Reworking a three-helix minibinder against a DUF4382 domain-containing protein

The target is a DUF4382 domain-containing protein from Acidobacteriota, and the binder is a 71-residue minibinder built from three helices. Every structure and every outcome below comes from computer prediction of the complex and its interface, not from a laboratory measurement.

Target sequence: MIHTFSKRQSAALLLIPMLALAGCKRKETVKVEQTDEEGPRLASTVHTGDPKSDTQLVNGFYAIEQNAWRWTAQRFSVVLRPPAGGAQRGATLNLQLTVPDATIAKLKTIALTATIGGVMLPPETYTQPGQYTYTRDVAPNLLTSEAVRIDFQTDKSLPPGTADARELGVIVAAVGLDAK
Starting binder sequence: QFSEEEMEEIYRLVRREVERRGGKMSASEILRMVRRIARRYIREHGLDEDYSEEDILKLFRFAFRYMDELQ

In silico complex, binder last:
């Protein structure tokens, strides 16, 4: 807090070392110093091929592949910052995913569900291999905080086996909340 | 930015606080908690600089993962 100030300065000859004021460190700002809720900014969209995405990919994402994407487990989760205006107008959730040939060959179908704030969004079922975007509206009342957790799951997964020791859901390139 | 040793101490404080709260916190509660712990650490150790955005995000992810492990 508050304050204040520095050890000493000698701007003036009349100084006063009234300073024990430096209780808090001096911030480098020409702007008014804020004291409370300021802190780091989470992104509203995360690209899983970027190593910086690790801090917002909470669970269920495997290592980066091709500098572009990651496999997921059956359950995976992210934290995102609601976009500007989200608490007033809502947002659009977009998950960019790939369902590979092997997934459909083995599982025939795979369904994806997202949950935010205890609210389950409508699932999507994929019956063919391909690249898809899972897109859903998110109500304003779910976007009133500075961070929101989104939990995804698939109804099936490729189980661990000798060819790949991982449990595999889908491939994800990006996930975000877009302003409306 | 915290040194590696400082981060290890703060990770232990975060772990303890997640345990104390019973492992159930919203994303916003976790973010506020890690900021508060980091600011308190800075104050108690007389550090001159505030925490970095990267350090807070590391603590945030750690807290989430630890919370999930307790579930």
């Amino acid at each position: 807090m508050i304050h204040t100030f520095s050890k000493r300065q000698s701007a003036a000859l009349l100084l006063i070392p009234m300073l024990a004021l430096a209780g808090c460190k001096r911030k480098e700002t020409v702007k008014v110093e804020q004291t409370d809720e300021e802190g780091p900014r989470l992104a509203s969209t995360v690209h899983t091929g970027d190593p910086k995405s690790d801090t917002q990919l909470v669970n269920g994402f495997y290592a980066i592949e091709q500098n572009a994407w990651r496999w997921t487990a059956q359950r995976f989760s992210v934290v995102l910052r609601p976009p500007a205006g989200g608490a007033q107008r809502g947002a659009t959730l977009n998950l960019q995913l790939t369902v590979p040939d092997a997934t459909i060959a083995k599982l025939k179908t795979i369904a994806l569900t997202a949950t935010i704030g205890g609210v389950m969004l409508p699932p999507e079922t994929y019956t063919q291999p391909g690249q898809y975007t899972y897109t859903r509206d998110v109500a304003p009342n779910l976007l009133t905080s500075e961070a929101v957790r989104i939990d995804f799951q698939t109804d099936k997964s490729l189980p661990p086996g000798t060819a790949d020791a991982r449990e595999l859901g889908v491939i994800v390139a990006a996930v975000g909340l877009d302003a409306k | 930015q915290f040194s590696e040793e400082e981060m290890e101490e703060i990770y232990r404080l975060v772990r303890r606080e997640v345990e104390r709260r019973g492992g159930k916190m919203s994303a916003s509660e976790i973010l506020r908690m890690v900021r508060r712990i980091a600011r308190r650490y800075i104050r108690e150790h007389g550090l001159d600089e505030d925490y970095s955005e990267e350090d807070i995000l590391k603590l945030f992810r750690f807290a989430f993962r630890y919370m999930d492990e307790l579930q």

In the starting design, helices 2 and 3 face the target and helix 1 stays behind them. Helix 3 does much of the work. The binder's Phe60 covers the target's Leu42 and Val79, Phe64 reaches the target's Val58, Val79 and Arg149, and Leu57 and Ile56 rest on the target's Pro40. Nearby, binder Arg61 hydrogen-bonds to the backbone of the target's Asp54 and Leu57, while binder Asp68 forms a salt bridge with the target's Arg149. On helix 2, binder Ala27 lies against the target's Ala147 and Val148, and binder Arg35 pairs with the target's Glu146. Each variant below is compared with the working design, the best one so far.

Q: Binder Phe64, on helix 3, lies across the target's Val58, Val79 and Arg149. Would Phe64Val hurt how this binder sticks to the target?
A: No, it should help, and the predicted gain is large. Val64 keeps only the contact with the target's Val58. Elsewhere, binder Ala27 now meets the target's Val79 and binder Arg35 meets Pro40, although Phe60 gives up Leu42. A likely reason is that a smaller hydrophobic side chain lets the surrounding residues settle better. Phe64Val joins the working design.

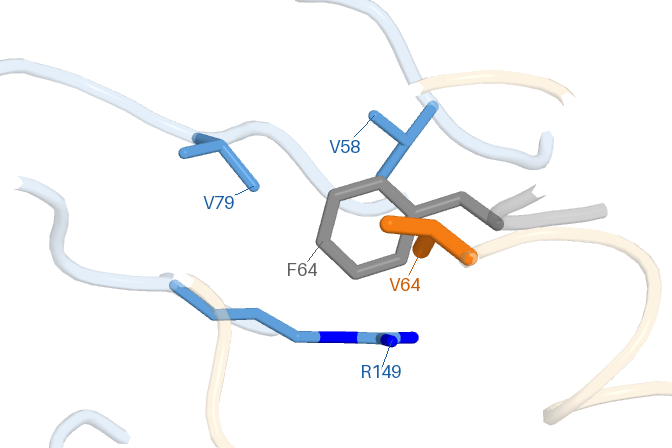
Close-up of Phe64Val, with the old side chain in gray, the new one in orange and the target's Val58, Val79 and Arg149 in blue. Only one of the repeated predictions is pictured each time, with dashes for its possible hydrogen bonds; the text follows the consensus of the predictions, so the two can differ.

Q: Binder Arg61, also on helix 3, hydrogen-bonds to the backbone of the target's Asp54 and Leu57 and touches Thr55. Is it true that Arg61Lys would leave binding to the target unaffected?
A: No, binding is predicted to rise. Lys61 keeps both backbone hydrogen bonds and the Thr55 contact, then adds a salt bridge with the target's Asp54 and a contact with Val58. The new pairing of opposite charges probably contributes, though the pose also shifts and binder Arg35 loses its touch on Pro40. Arg61Lys is carried forward.

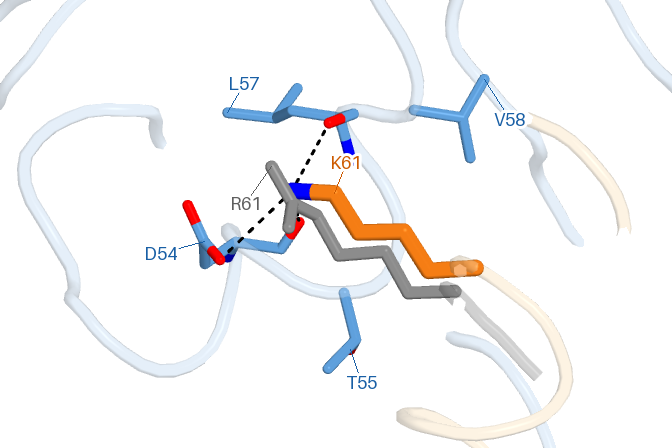
Close-up of Arg61Lys with the target's Asp54, Thr55, Leu57 and Val58.

Q: Binder Arg35, on helix 2, forms a salt bridge with the target's Glu146 and a hydrogen bond to the backbone of Pro40. If the Arg35Lys variant were made, would it lose grip on the target?
A: Yes, its grip is predicted to loosen. Lys35 keeps the salt bridge, but its hydrogen bond moves to the backbone of the target's Asp36, and it now lies against Gly39 and Pro40. The pose shifts as well. Since the charge is preserved and contacts are not obviously fewer, they don't really explain the loss. Arg35 stays.

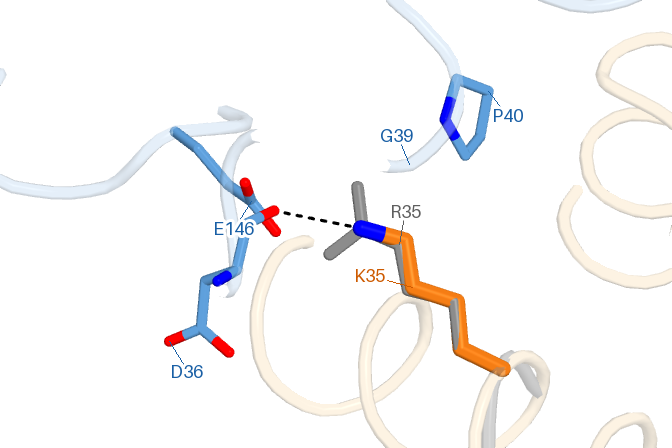
Close-up of Arg35Lys, with the old binder laid onto the new pose and the target's Asp36, Gly39, Pro40 and Glu146 shown.

Q: Binder Phe60 covers the target's Val79, and its neighbor Lys61 has the Asp54 salt bridge and the backbone hydrogen bonds. Would Phe60Tyr and Lys61Glu, made together, hurt how this binder sticks to the target?
A: Yes, the pair is predicted to hurt badly. The model no longer places the binder reliably, so there are no new contacts to read. Glu61 would bring a negative charge toward the target's negative Asp54, a plausible problem, but this variant can't separate the two changes. Neither is kept.

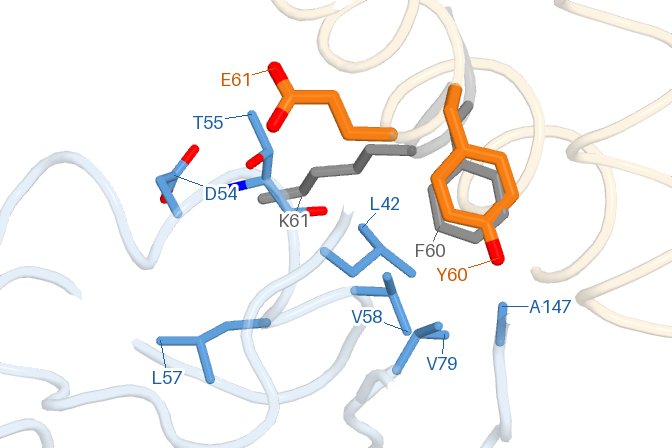
Close-up of Phe60Tyr and Lys61Glu, with the variant laid onto the earlier pose near target residues including Asp54, Leu57, Val58 and Val79.

Q: Binder Val64 now touches the target's Val58 from within helix 3. Is it true that Val64Pro would leave binding to the target unaffected?
A: No, binding is predicted to drop sharply, and the binder has no dependable placement. Proline fits poorly inside a helix, so the change may well disturb the helix that carries much of the interface. Val64 stays.

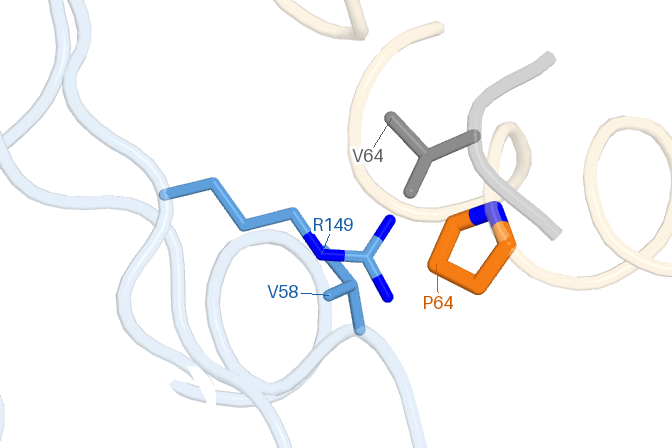
Close-up of Val64Pro, with the variant laid onto the earlier pose and the target's Val58 and Arg149 shown.

Q: The same binder residue, Val64, can be given a charge instead. If the Val64Glu variant were made, would it lose grip on the target?
A: Yes, its grip is predicted to loosen a great deal, again without a trustworthy pose. A negative side chain is a poor match for the hydrophobic contact that Val64 makes with the target's Val58, which is the likeliest explanation. The working design is unchanged.

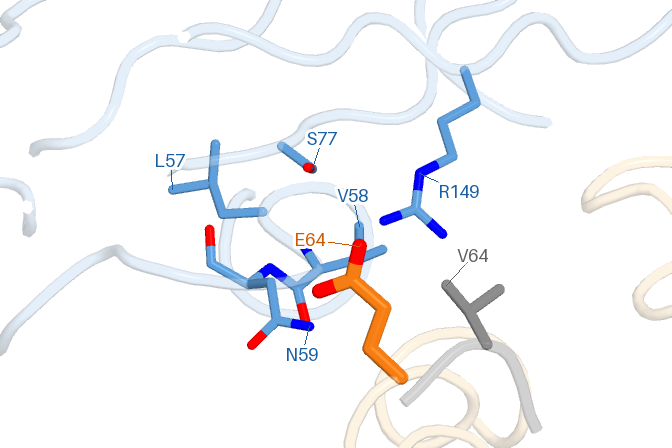
Close-up of Val64Glu, with the variant laid onto the earlier pose near the target's Leu57, Val58, Asn59, Ser77 and Arg149.

Q: Binder Ala27, on helix 2, touches the target's Val79 and Ala147, and binder Phe60 shares Val79. Would Ala27Gly together with Phe60Met hurt how this binder sticks to the target?
A: Yes, it's predicted to hurt severely, and the complex can't be modelled with confidence. Glycine tends to loosen a helix and methionine lacks the aromatic ring, so either could be at fault. The pair doesn't say which, and both changes are dropped.

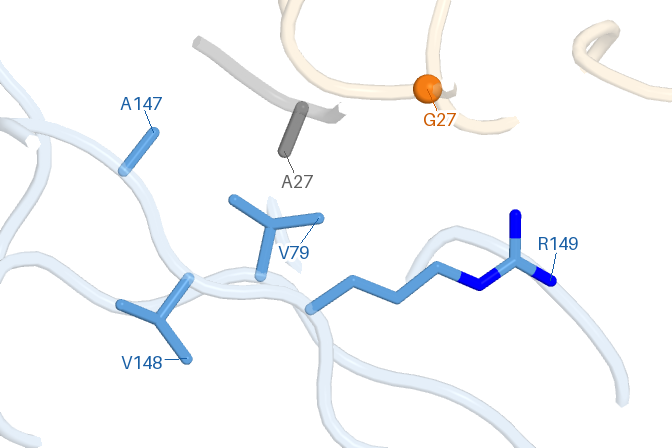
Close-up of Ala27Gly, with the variant laid onto the earlier pose and the target's Val79, Ala147, Val148 and Arg149 shown.

Q: Binder Phe60 can also be changed on its own, while it rests against the target's Val79. Is it true that Phe60Tyr would leave binding to the target unaffected?
A: No, binding is predicted to drop sharply. Tyr60 still touches Val79, but the pose shifts and binder Ala27 trades Val79 for Val148. Tyrosine adds a polar hydroxyl to an otherwise similar ring, which may sit badly at this hydrophobic spot. This change alone is enough to do harm, so the earlier pair with Glu61 leaves the glutamate's own share unknown. Phe60 stays.

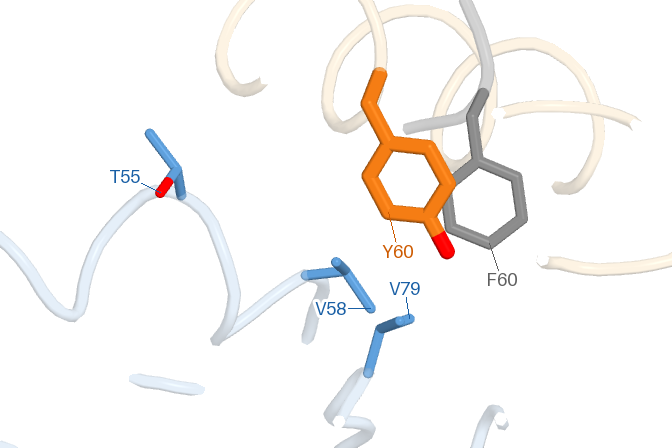
Close-up of Phe60Tyr with the target's Thr55, Val58 and Val79.

Q: Binder Ala27 touches the target's Val79 and Ala147, while binder Arg32 only grazes Glu146. If the variant with Ala27Asp and Arg32Gln were made, would it lose grip on the target?
A: No, its grip is predicted to stay about the same. Asp27 keeps Val79 but not Ala147, and Gln32 remains at the margin of Glu146. Binder Leu31 and Phe60 gain the target's Leu42, while Leu57 loses it and Asp68 loses its hydrogen bond to Asn59. These gains and losses may roughly cancel. With no clear benefit, neither change is carried forward.

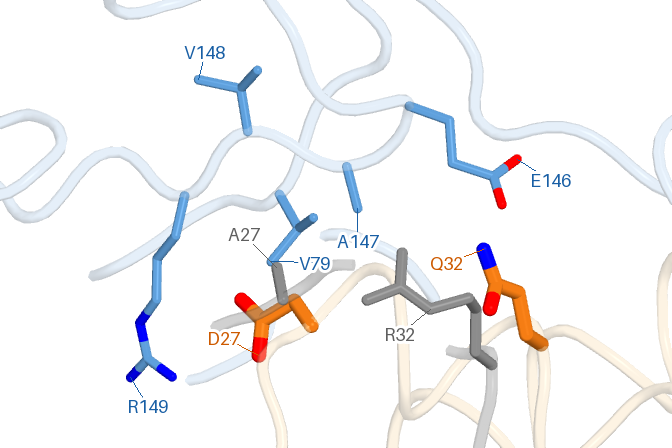
Close-up of Ala27Asp and Arg32Gln with the target's Val79, Glu146, Ala147, Val148 and Arg149.

Q: On helix 2, binder Ser28 has only slight contact with the target's Ser145, Glu146 and Ala147, and binder Leu31 lies against Glu146. Would Ser28Asp together with Leu31Phe hurt how this binder sticks to the target?
A: No, the pair is predicted to help. Asp28 hydrogen-bonds to the backbone of the target's Glu146 and touches Ser145, despite having the same charge as Glu146 close by. Phe31 reaches the target's Leu42 and Ala147, and binder Arg39 now hydrogen-bonds to the backbone of Glu38. The larger hydrophobic ring probably suits Leu42 and Ala147, but the two changes can't be credited separately. Both enter the working design.

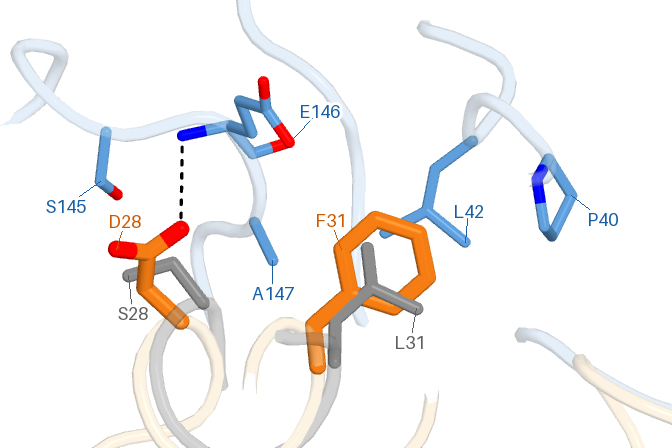
Close-up of Ser28Asp and Leu31Phe, with the old binder laid onto the new pose and the target's Pro40, Leu42, Ser145, Glu146 and Ala147 shown.

Q: Binder Leu57, on helix 3, rests on the target's Pro40 and Thr55. Is it true that Leu57Lys would leave binding to the target unaffected?
A: No, binding is predicted to drop sharply. Lys57 leaves both residues and turns to the target's Arg41, touching it and hydrogen-bonding to its backbone. Losing a hydrophobic contact and placing a positive charge beside another is the likely cost. The pose also shifts, and binder Phe31 moves from Ala147 to Pro40 and Val79. Leu57 stays.

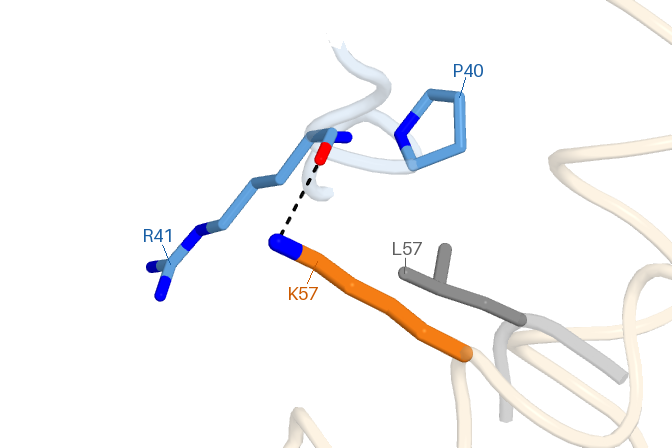
Close-up of Leu57Lys, with the old binder laid onto the new pose and the target's Pro40 and Arg41 shown.

Q: Binder Glu53, near the start of helix 3, touches the target's Pro40. If the Glu53Asn variant were made, would it lose grip on the target?
A: No, its grip is predicted to stay about the same. Asn53 still touches Pro40, which may be why so little changes, even though the pose shifts and binder Arg39 loses its hydrogen bond to the Glu38 backbone. The working design keeps Glu53.

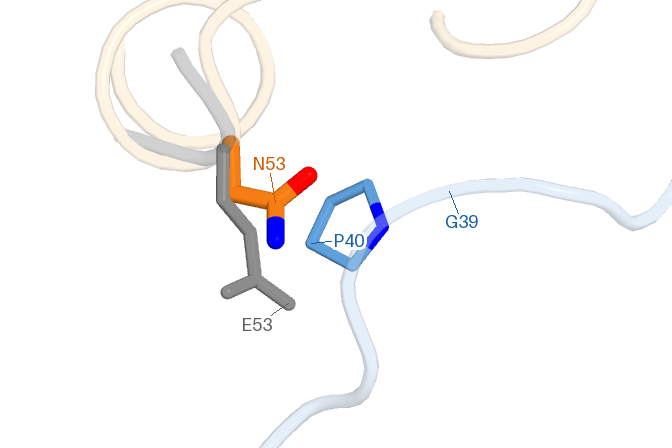
Close-up of Glu53Asn, with the old binder laid onto the new pose and the target's Gly39 and Pro40 shown.

Q: Binder Glu49, in the loop before helix 3, has no lasting contact with the target, while Glu53 touches Pro40. Would Glu49Thr together with Glu53Asn hurt how this binder sticks to the target?
A: Yes, it's predicted to hurt. Thr49 makes no contact either and Asn53 keeps Pro40, but binder Arg39 loses the target's Glu38 entirely and Phe31 swaps Ala147 for Glu146. Glu53Asn alone made little difference, so Thr49 may matter, by itself or in combination. The contacts don't show how. Both changes are left out.

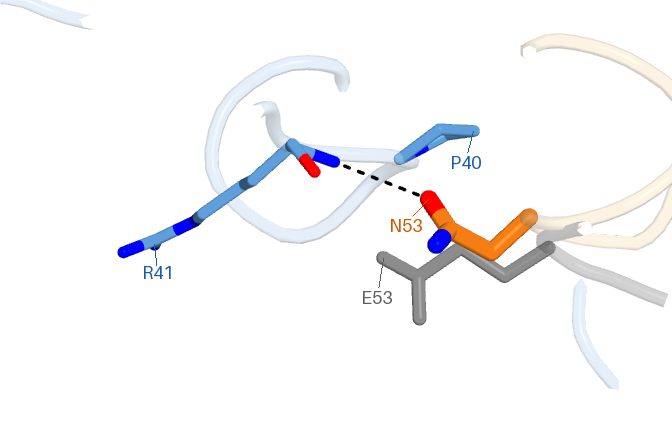
Close-up of Glu53Asn from the paired variant, with the target's Pro40 and Arg41.

Q: Binder Arg20, on helix 1, has no steady contact with the target. Is it true that Arg20Gln would leave binding to the target unaffected?
A: Yes, it is predicted to be essentially unaffected. Gln20 makes no steady contact either, which fits the flat result. The pose shifts a little way from the original, and binder Arg39 no longer touches Glu38, though its backbone hydrogen bond there isn't lost. Arg20 stays.

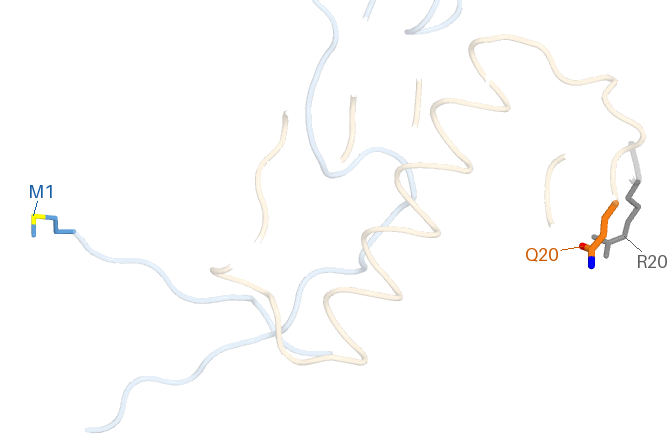
Close-up of Arg20Gln with the target's Met1.

Q: Binder Glu9, also on helix 1, has no steady contact with the target. If the Glu9Leu variant were made, would it lose grip on the target?
A: Yes, its grip is predicted to loosen severely, and the model gives no reliable placement. The working design's contacts offer no explanation, because Glu9 isn't part of the interface. Perhaps swapping a charge for a hydrophobic side chain upsets the binder itself, but that is only a guess. Glu9 stays.

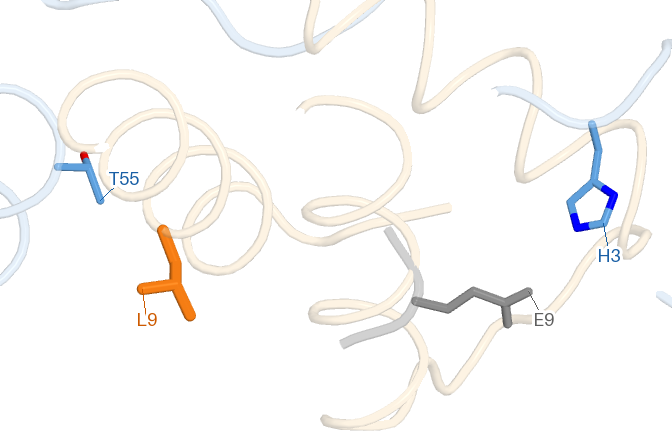
Close-up of Glu9Leu, with the variant laid onto the earlier pose and the target's His3 and Thr55 shown.

Q: Binder Asp48, in the loop before helix 3, has no steady contact with the target. Would Asp48Ser hurt how this binder sticks to the target?
A: No, there is likely no real effect. Ser48 makes no steady contact either, and although the pose shifts, the prediction barely responds. That fits a position outside the interface. Asp48 stays.

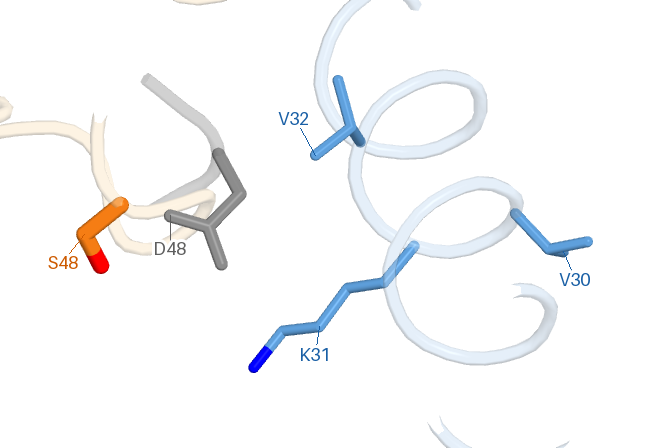
Close-up of Asp48Ser with the target's Val30, Lys31 and Val32.

Q: Binder Arg39, on helix 2, touches the target's Glu38 and hydrogen-bonds to its backbone, while Glu53 touches Pro40. Is it true that Arg39Lys together with Glu53Asn would leave binding to the target unaffected?
A: No, binding is predicted to drop. Lys39 has no steady contact with the target, Asn53 keeps Pro40, and binder Leu57 trades Pro40 for Leu42. Because Glu53Asn alone was nearly neutral, suspicion falls on losing Arg39's hold on Glu38, though the pair doesn't prove it. Neither change is kept.

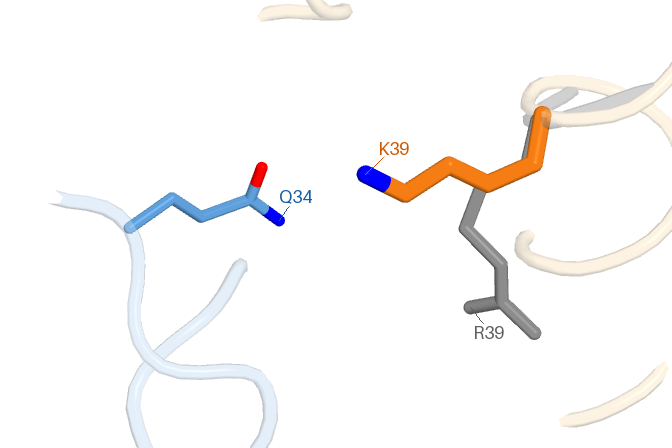
Close-up of Arg39Lys, with the old binder laid onto the new pose and the target's Gln34 shown.

The best design overall is therefore the one carrying Phe64Val, Arg61Lys, Ser28Asp and Leu31Phe, and it is predicted to be far better than the start.

Final binder sequence: QFSEEEMEEIYRLVRREVERRGGKMSADEIFRMVRRIARRYIREHGLDEDYSEEDILKLFKFAVRYMDELQ

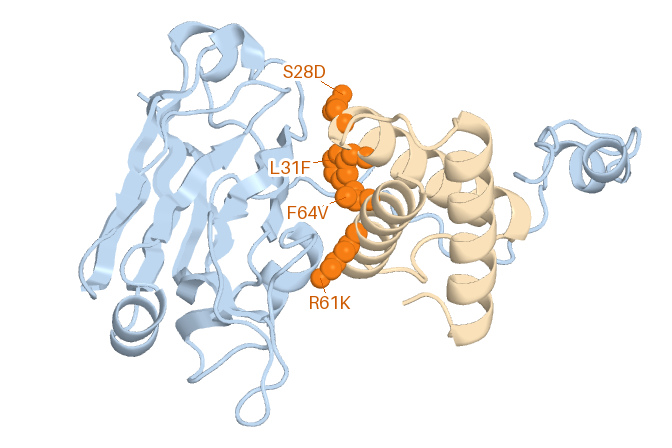
The whole final complex, with the target in pale blue, the binder in pale orange and the side chains that differ from the start as orange spheres.

What does this target want from a binder? The predictions favor a helix 3 with hydrophobic side chains at its center. Position 60 wants phenylalanine over the target's Val79 and Leu42, and even tyrosine is costly. Position 57 wants leucine on Pro40 and Thr55, not lysine. Position 64 wants something small and hydrophobic beside Val58: valine is favored over phenylalanine, while proline and glutamate do badly.

Around that center, charge needs to match. Lysine at 61 is favored over arginine and pairs with the target's Asp54; glutamate there was tried only alongside a harmful change. On helix 2, arginine at 35 is favored over lysine opposite Glu146, and arginine at 39 looks worth keeping for its hold on Glu38. Aspartate at 28 and phenylalanine at 31 help as a pair. Binder Arg65 and Asp68 reach the target's Val58, Asn59 and Arg149, but were never varied.

Other positions are more forgiving. Asparagine is tolerated at 53, as are glutamine at 20 and serine at 48. Distance from the target is no guarantee of safety, though: leucine at 9 is predicted to be very harmful, and threonine at 49 is doubtful.